# Nanobody changes against bacterial uroporphyrin-III C-methyltransferase

Target, uroporphyrin-III C-methyltransferase (possibly a single domain): MNEIKIKRIYEQTVLSDGYRILVDRIWPRGLTKEKAKIYSWKKEIAPSTELRCWFGHNSERFPEFVEKYEEELRVNRESYLFKDECEELLLLDNITFVFAAKSLNENNAAVLKRWVFRNINNILL

Starting nanobody, numbered sequentially along the chain: QLQLVESGGGLVQAGGSMRLSCAASRNFNADWVGWHRQAPGKQRELVAKILLGTPDYADSVKGRFTISRDNTKNTVYLQMNSLKVEDTAVYYCAAYDNDTGRAYWGQGTQVTVSS

The two are predicted to dock like this:
């Protein structure tokens, strides 16, 4: 069964990554789309510049960041188009959301993965 | 809309070879093309793909199977060598059409490997 994964964009590319999708607003330094094997860049659904700057990768702010980013996703039409695209791609291969943040679990990709998973599976509880 | 039609399947003895073809009904822009298979009583599994021009394979077929694509003929191929009884399955061609944003599947072709 195909799955959605998250991974730092600087880690070695492996086949099981499947569709590699960049989910940051800013393109990472020192990488080309071809070298990083990026299938698509979805800056339209990344956290707003204001939210990103406020969060500043501050671990103490992460619970509030989750709530704020999920609200941005909820009101953004592009989030639902992205969820529909992910659902279609998962019929064929894995998806890996790639990101530049150093924290492996307190980042925008982790929140987006959770949001997409819930909306594909219609988890409302 | 886009139709994918597999051919080349059939009965083959273990150790033999077979080449599957997947003809597309038109040109299409696809960064992902591949083959899945479904053995009796099992879930469909990815066998081989070409993503962004790079071929790759499931561990169970690596070194024995080769995927290729001829864009001038709108055709994807799966060359299967050193076939084993466990390769027996219905083989499905699939692609993601970048222009429509949809996955398309062929109807499947049966491959049966006898010992």
């Amino acid at each position: 069964m195909n799955e959605i994964k998250i991974k730092r964009i600087y880690e070695q590319t492996v086949l099981s990554d499947g569709y590699r999708i960049l989910v940051d607003r800013i393109w990472p330094r020192g990488l080309t789309k071809e070298k990083a094997k990026i299938y698509s860049w979805k800056k339209e659904i990344a956290p707003s510049t204001e939210l990103r700057c406020w969060f500043g990768h501050n671990s103490e702010r992460f619970p509030e960041f989750v709530e704020k980013y999920e609200e941005e996703l909820r009101v953004n039409r592009e989030s639902y188009l992205f969820k529909d695209e992910c659902e279609e791609l998962l019929l064929l291969d894995n998806i890996t959301f790639v990101f530049a943040a150093k924290s492996l679990n307190e980042n925008n990709a982790a929140v987006l993965k959770r949001w997409v998973f819930r909306n594909i599976n219609n988890i409302l509880l | 809309q886009l139709q994918l039609v597999e051919s080349g399947g059939g009965l083959v003895q273990a150790g033999g070879s077979m080449r599957l073809s997947c003809a597309a009904s038109r040109n299409f822009n696809a960064d992902w093309v591949g083959w899945h298979r479904q053995a009796p009583g099992k879930q469909r599994e990815l066998v081989a793909k070409i993503l962004l021009g790079t071929p790759d394979y499931a561990d169970s077929v690596k070194g024995r199977f080769t995927i290729s694509r001829d864009n001038t003929k709108n055709t994807v191929y799966l060359q299967m060598n050193s076939l084993k009884v466990e390769d027996t399955a219905v083989y499905y061609c699939a692609a993601y059409d970048n222009d429509t944003g949809r996955a398309y599947w062929g109807q499947g072709t049966q491959v049966t490997v006898s010992s």

All structures and binding outcomes below were predicted computationally, and none was measured.

## Lys49 to Arg

Under Lys49 to Arg, predicted affinity for the target went up. In this CDR2 position, either residue formed a salt bridge with target Asp93, rested against target Leu15 and hydrogen bonded to its backbone. Arginine's broader charged group may have made these interactions with better geometry, but the contacts alone did not explain the gain. The mutant became the incumbent, the best design so far.

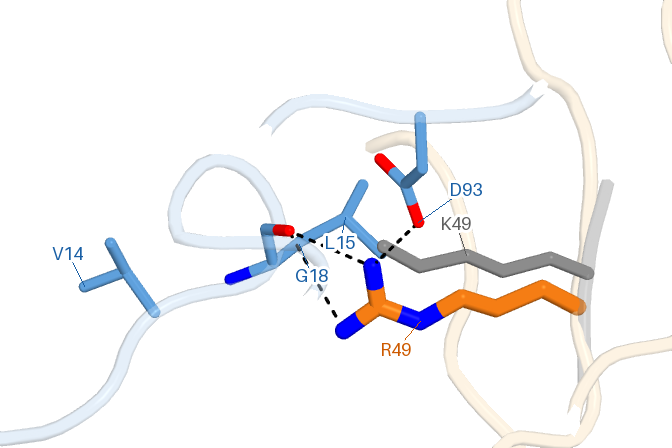
Lys49 to Arg beside target Leu15, Gly18 and Asp93, with the old side chain gray, the new one orange and target residues blue. Throughout, dashed lines are the polar contacts of just the one model drawn; the discussion ignores those that don't recur across predictions.

## Asp31 to Gly and Ala94 to Met

Asp31 to Gly and Ala94 to Met, placed together in the incumbent, seemed highly unfavorable to predicted binding. Asp31 in CDR1 had leaned on target Tyr39, and Ala94 in CDR3 had just grazed target Leu92. The mutant could not be placed reliably on the target. Glycine may have loosened the loop, or methionine may have been too bulky, but neither change was tested alone.

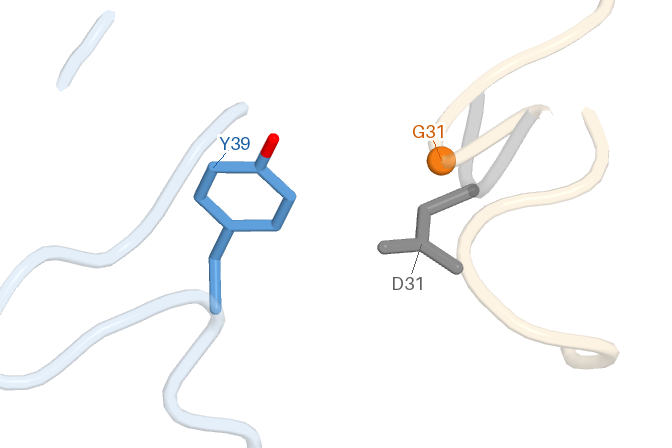
Asp31 to Gly near target Tyr39, with the mutant laid onto the earlier design's pose.

## Thr54 to Gln

Taken on its own, Thr54 to Gln appeared neutral for predicted binding. This CDR2 threonine had only brushed target Lys37, and glutamine found no lasting partner, so little was lost or gained. Thr54 stayed.

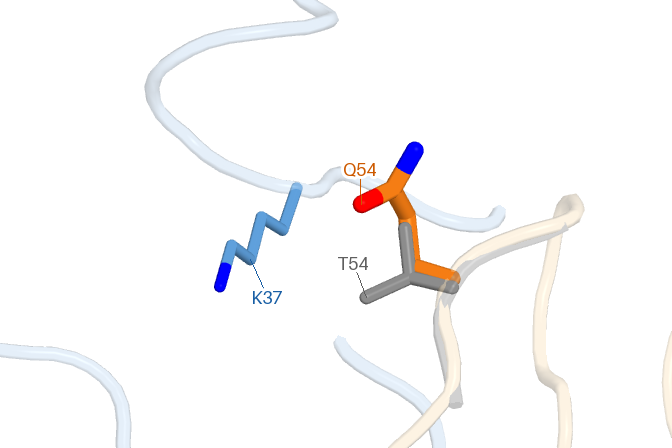
Thr54 to Gln near target Lys37.

## Tyr57 to Ile and Ala103 to Lys

The mutant combining Tyr57 to Ile and Ala103 to Lys was predicted to bind far worse. Tyr57 in CDR2 had made only glancing contact with target Leu15. Ala103 in CDR3, however, had nestled among target Glu88, Leu91 and Leu92, with its backbone hydrogen bonded to Glu88. A long, charged lysine may not have fitted so close to that helix, although the mutant gave no dependable pose and the two changes could not be separated.

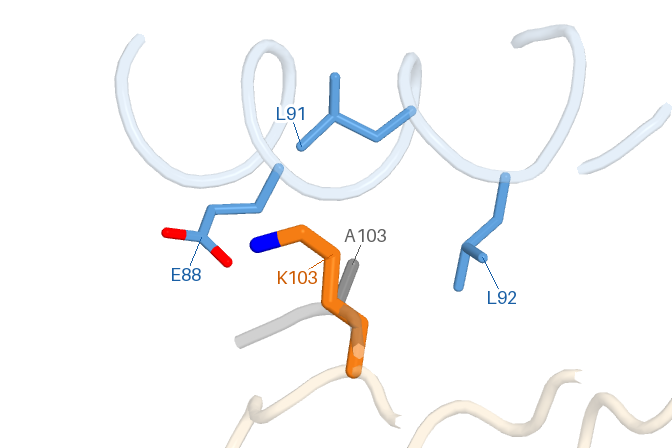
Ala103 to Lys beside target Glu88, Leu91 and Leu92.

## Ala30 to Ser and Leu51 to Tyr

Under Ala30 to Ser and Leu51 to Tyr, computed affinity rose. Position 30 in CDR1 had no stable target contact with either side chain. In CDR2, Leu51 had touched only target Tyr19, whereas tyrosine also reached Lys37 and Tyr39 and hydrogen bonded to the target backbone at Arg20 and Lys37. A ring tipped with a hydroxyl plausibly suited this mix of aromatic side chains and accessible backbone.

Nearby, binder Leu52 gained contact with target Lys37 and binder Thr54 formed a hydrogen bond to it, while binder Arg49 lost its bond to the target Leu15 backbone. Both changes were carried forward.

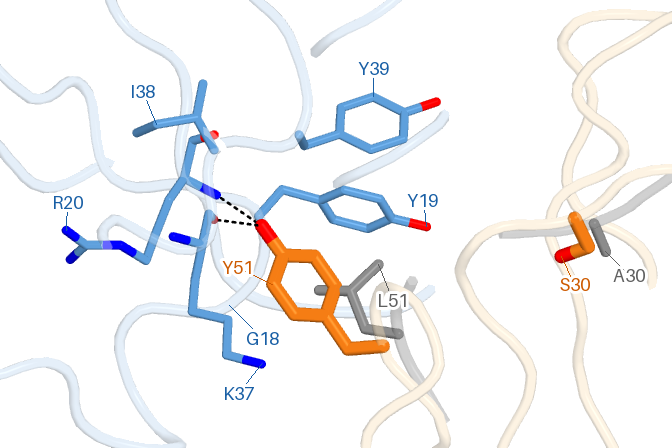
Leu51 to Tyr and Ala30 to Ser, with target Tyr19, Arg20, Lys37 and Tyr39.

## Phe28 to Tyr

Phe28 to Tyr, when placed in the incumbent, seemed favorable to modelled binding. Neither residue at this CDR1 position held a steady contact with the target, so the contacts offered no explanation. An indirect effect on the shape of the loop was one possibility. Tyr28 joined the incumbent.

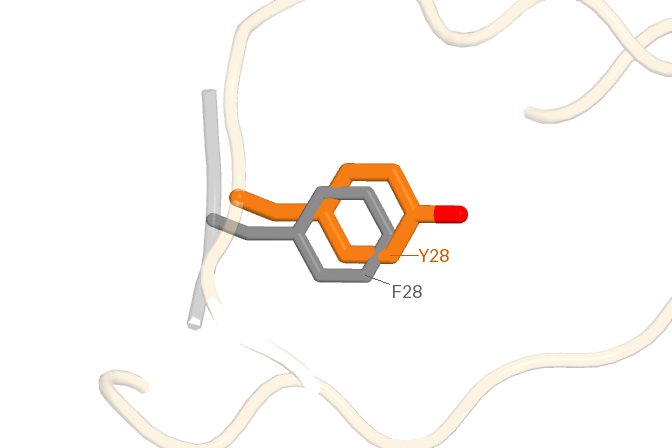
Phe28 to Tyr, with no target residue close enough to be drawn.

## Trp32 to Arg and Tyr51 to Leu

Taken together, Trp32 to Arg and Tyr51 to Leu appeared to disfavor predicted binding strongly. Trp32 in CDR1 had lain against target Tyr19, Leu92 and Asp93 and hydrogen bonded to Asp93. The incumbent's Tyr51 had bonded to the target backbone at Arg20, Lys37 and, by this stage, Tyr39. Both rings had touched target Tyr19, and with both replaced no trustworthy pose emerged.

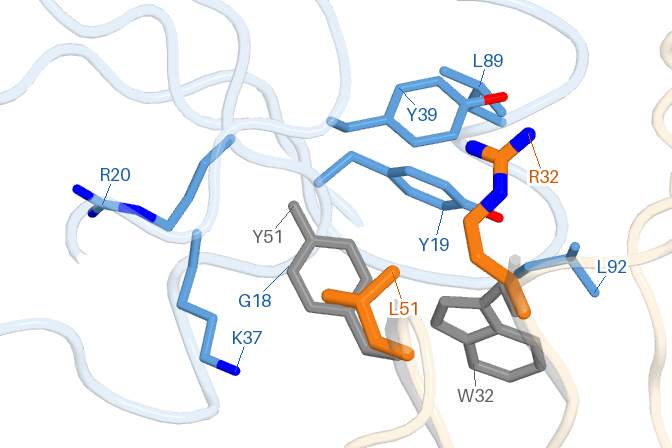
Trp32 to Arg and Tyr51 to Leu laid onto the earlier design's pose, with target Tyr19, Lys37, Tyr39 and Leu92.

## Trp32 to Arg

The Trp32 to Arg mutant bound the target far worse, according to the prediction. Even with Tyr51 present, the nanobody could not be positioned with confidence, so this change alone was enough for a large loss. Arginine could in principle have paired with target Asp93, but it was probably a poor substitute for a broad, rigid ring against target Tyr19 and Leu92.

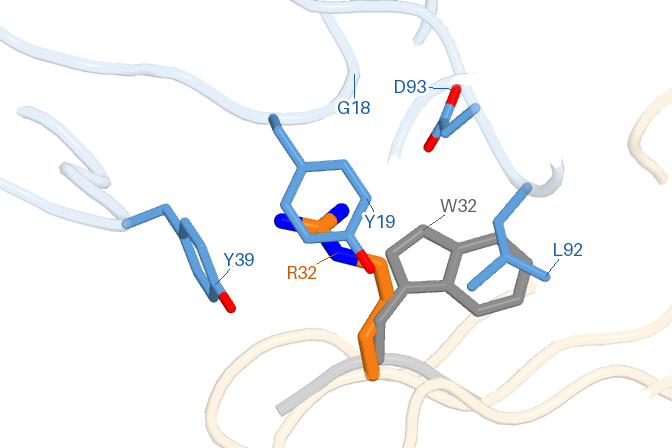
Trp32 to Arg laid onto the earlier design's pose, with target Tyr19, Leu92 and Asp93.

## Tyr51 to Leu

Under Tyr51 to Leu alone, predicted affinity went down. Leucine still met target Tyr19 and Tyr39 but gave up Lys37 and the backbone hydrogen bonds. Binder Leu52 and Thr54 also let go of target Lys37, and binder Arg49 moved its hydrogen bond from the backbone of target Gly18, its partner in the incumbent, back to that of Leu15. Because Ser30 remained in this mutant, the result suggested that tyrosine had contributed to the pair's earlier gain.

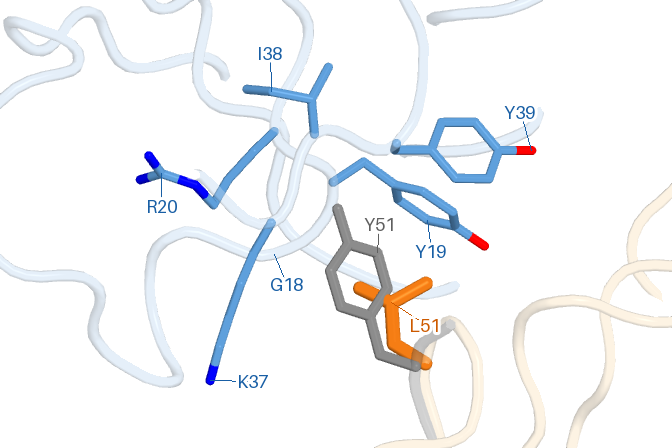
Tyr51 to Leu beside target Tyr19, Arg20, Lys37 and Tyr39.

## Trp32 to Met

In the incumbent, Trp32 to Met seemed very unfavorable to computed binding. Methionine stayed against target Tyr19 and Asp93 but lost the Leu92 contact and the hydrogen bond to Asp93. Hydrogen bonds also disappeared between binder framework His36 and the target Leu92 backbone, and between binder Thr54 and target Lys37. A flexible hydrophobic chain apparently could not do the work of the indole ring.

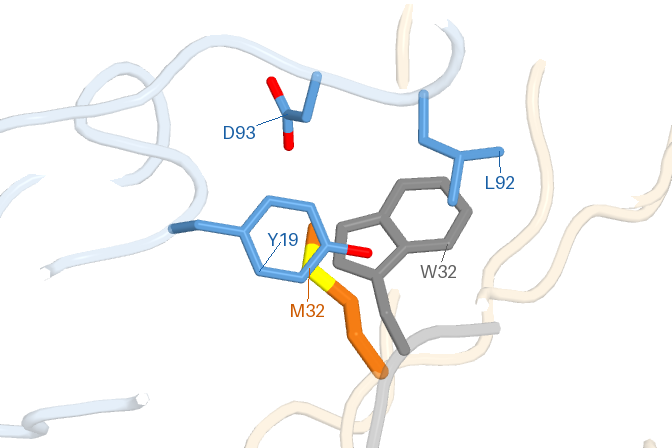
Trp32 to Met beside target Tyr19, Leu92 and Asp93.

## Trp32 to Asp

On its own, Trp32 to Asp appeared to disfavor binding in the model. Aspartate touched and hydrogen bonded to target Tyr19 but no longer reached Leu92 or Asp93. The hydrogen bonds from binder His36 and Thr54 were again lost, as was binder Asp31's contact with target Tyr39. Binder framework Trp105 gained a bond to the target Leu91 backbone. The new polar contacts may explain why the loss was smaller than with methionine.

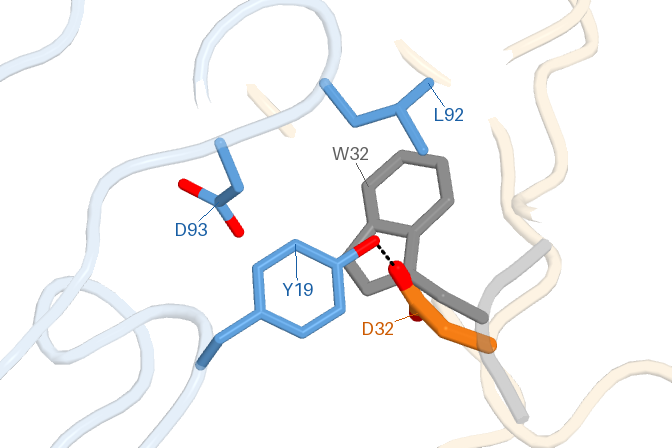
Trp32 to Asp beside target Tyr19, Leu92 and Asp93.

## Tyr51 to Ile

The Tyr51 to Ile mutant was computed to bind far worse. Isoleucine merely skimmed target Gly18, Tyr19, Tyr39 and Asp93 and made none of tyrosine's hydrogen bonds. As with leucine, binder Leu52 and Thr54 lost target Lys37, and binder Arg49 switched from the target Gly18 backbone to that of Leu15. Isoleucine branches closer to the main chain, which may have denied it even the packing that leucine kept.

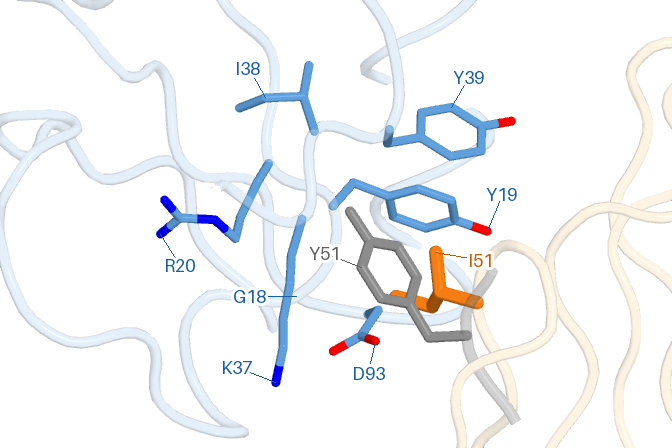
Tyr51 to Ile with target Gly18, Tyr19, Lys37, Tyr39 and Asp93.

## Leu52 to Phe and Thr54 to Asn

Under Leu52 to Phe and Thr54 to Asn, expected affinity fell sharply. Phenylalanine kept leucine's contact with target Tyr39 but not with Lys37, and asparagine did not reproduce threonine's hydrogen bond to Lys37. Binder Asp31 also came away from target Tyr39. A looser CDR2 hold on Lys37 was a likely cause, though neither change could be singled out. The earlier tolerance of glutamine at position 54 was a poor guide, since it predated that hydrogen bond.

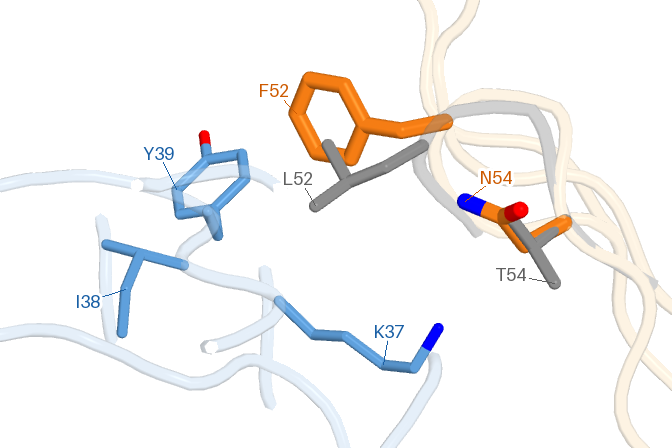
Leu52 to Phe and Thr54 to Asn beside target Lys37, Ile38 and Tyr39.

## Arg49 to Lys and Tyr51 to Leu

Arg49 to Lys and Tyr51 to Leu, introduced together, seemed strongly unfavorable to predicted binding. Lysine kept the salt bridge with target Asp93 and bonded to the backbone of Leu15 instead of Gly18, while leucine reached only target Tyr19. Binder Asp31, Leu46 and Leu52 lost their contacts with target Tyr39, Leu15 and Lys37, respectively. The drop exceeded that for Tyr51 to Leu alone, consistent with a separate benefit from arginine.

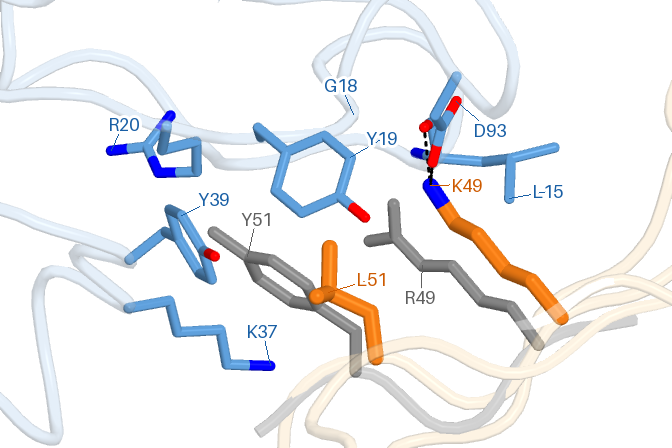
Arg49 to Lys and Tyr51 to Leu with target Leu15, Tyr19, Lys37, Tyr39 and Asp93.

## Arg49 to Thr and Tyr51 to Ser

Taken as a pair, Arg49 to Thr and Tyr51 to Ser appeared to weaken modelled binding greatly. Threonine lost the salt bridge and scarcely reached target Leu15, and serine only brushed target Lys37 and Ile38.

The nanobody also shifted on the target. Its Trp32 gave up target Leu92 and the Asp93 hydrogen bond and moved against Tyr39, its Asp31 traded target Tyr39 for a salt bridge with Lys33, and its His36 bonded to target Tyr19. The small side chains were probably too short to anchor CDR2, and the new contacts did not compensate.

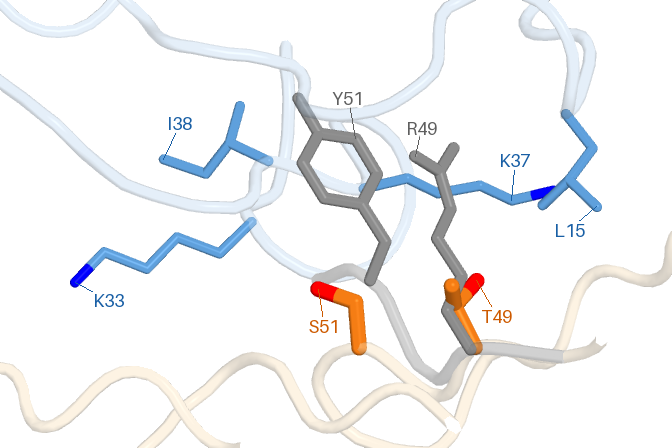
Arg49 to Thr and Tyr51 to Ser with target Leu15, Lys33, Lys37 and Ile38, the old binder laid onto the new pose.

## Arg49 to Lys and Tyr96 to Arg

The mutant carrying Arg49 to Lys and Tyr96 to Arg was predicted to bind about as well as the incumbent. Lysine again preserved the salt bridge with target Asp93. In CDR3, Tyr96 had covered target Glu88, Leu89 and Leu92; arginine kept both leucines but left Glu88 to touch and hydrogen bond to Tyr39. Binder Asp31 gained a bond to target Tyr19, while binder Ala103 lost its packing against target Glu88. Gains may have offset losses, and neither change was kept.

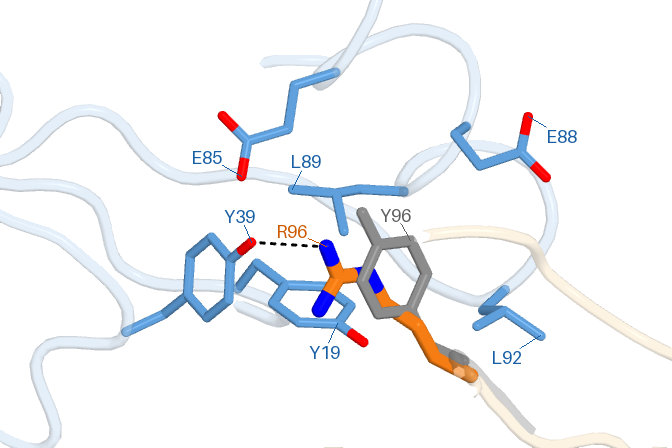
Tyr96 to Arg with target Tyr39, Glu88, Leu89 and Leu92.

## Tyr96 to His

Under Tyr96 to His, predicted affinity held roughly steady. The smaller ring lost target Glu88 but still lay against Leu89 and Leu92. Every residue tried here retained those leucine contacts, and the contact with Glu88 looked dispensable. Tyr96 stayed.

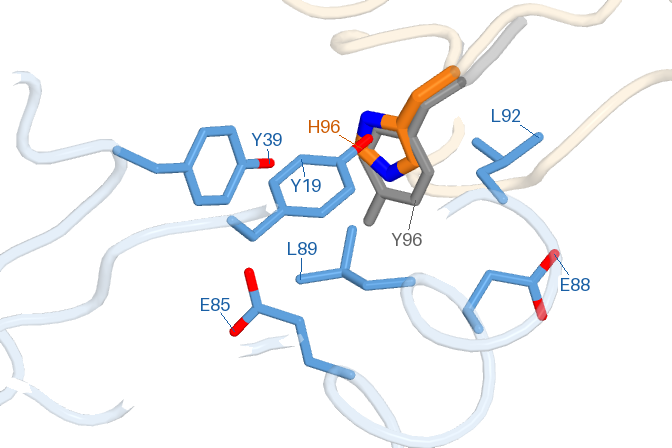
Tyr96 to His with target Glu88, Leu89 and Leu92.

## Trp32 to Phe

Trp32 to Phe, when placed in the incumbent, seemed highly unfavorable to modelled binding. Phenylalanine still met target Tyr19 and Leu92, but it lacked the indole NH and lost Asp93 altogether. The hydrogen bonds from binder His36 to the target Leu92 backbone and from binder Thr54 to target Lys37 went too. An aromatic ring alone was apparently insufficient, and tryptophan's size and hydrogen bond donor may both have mattered.

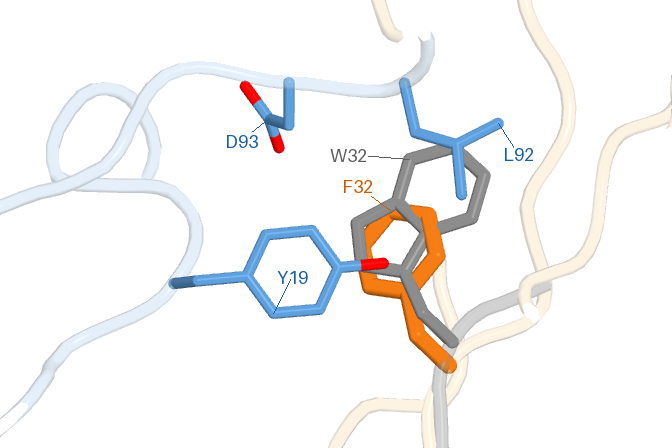
Trp32 to Phe beside target Tyr19, Leu92 and Asp93.

## Asp31 to Asn

Taken on its own, Asp31 to Asn appeared to make little difference to computed binding. Asparagine kept target Tyr39 and added packing and a hydrogen bond with Tyr19. Meanwhile, binder Arg49 lost its bond to the target Gly18 backbone and binder Tyr96 lost target Glu88, which may have cancelled any benefit. A negative charge seemed unnecessary here, but the change was not adopted.

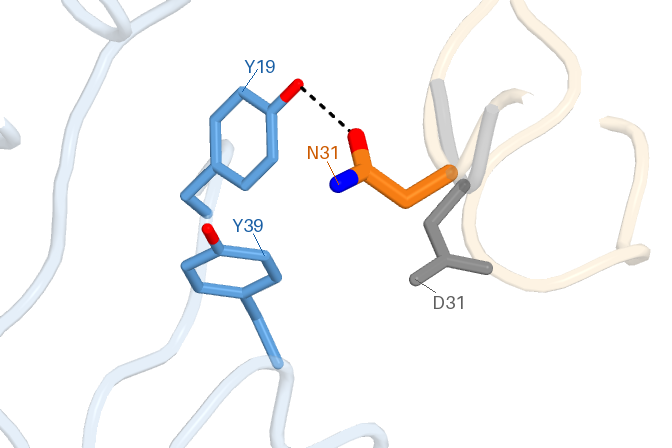
Asp31 to Asn beside target Tyr19 and Tyr39.

## Phe28 to Tyr, Ala30 to Ser, Lys49 to Arg and Leu51 to Tyr combined

The best design overall was the incumbent with these four changes. It was predicted to bind far better than the starting nanobody, and its interface was modelled with confidence.

Final sequence: QLQLVESGGGLVQAGGSMRLSCAASRNYNSDWVGWHRQAPGKQRELVARIYLGTPDYADSVKGRFTISRDNTKNTVYLQMNSLKVEDTAVYYCAAYDNDTGRAYWGQGTQVTVSS

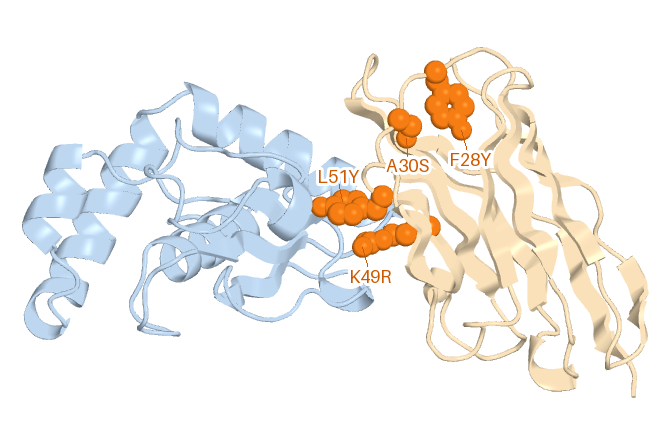
The whole final complex, with the target pale blue, the binder pale orange and the side chains that differ from the start as orange spheres.

The predictions favored an interface built around binder Trp32, Tyr51 and Arg49. Position 32 called for tryptophan, which spanned target Tyr19 and Leu92 while hydrogen bonding to Asp93. Position 51 did best with tyrosine, which lay against target Tyr19, Lys37 and Tyr39 and bonded to the nearby backbone, with binder Leu52 and Thr54 also holding Lys37. Position 49 suited a long, positive side chain paired with target Asp93, preferably arginine. Binder Tyr28 was favored for reasons the contacts did not reveal, and Ser30 had no demonstrated benefit of its own.

Along the target helix from Glu88 to Leu92, the favored design kept a small Ala103, supported by its His36, Arg102 and Trp105. There was some freedom at binder position 96, where the tolerated residues all reached target Leu89 and Leu92, and position 31 accepted asparagine.

The predictions argued against arginine, methionine, aspartate or phenylalanine at binder position 32, and against leucine or isoleucine at 51. They also disfavored Gly31 with Met94, Ile57 with Lys103, Phe52 with Asn54, and Thr49 with Ser51, although these were judged only as pairs.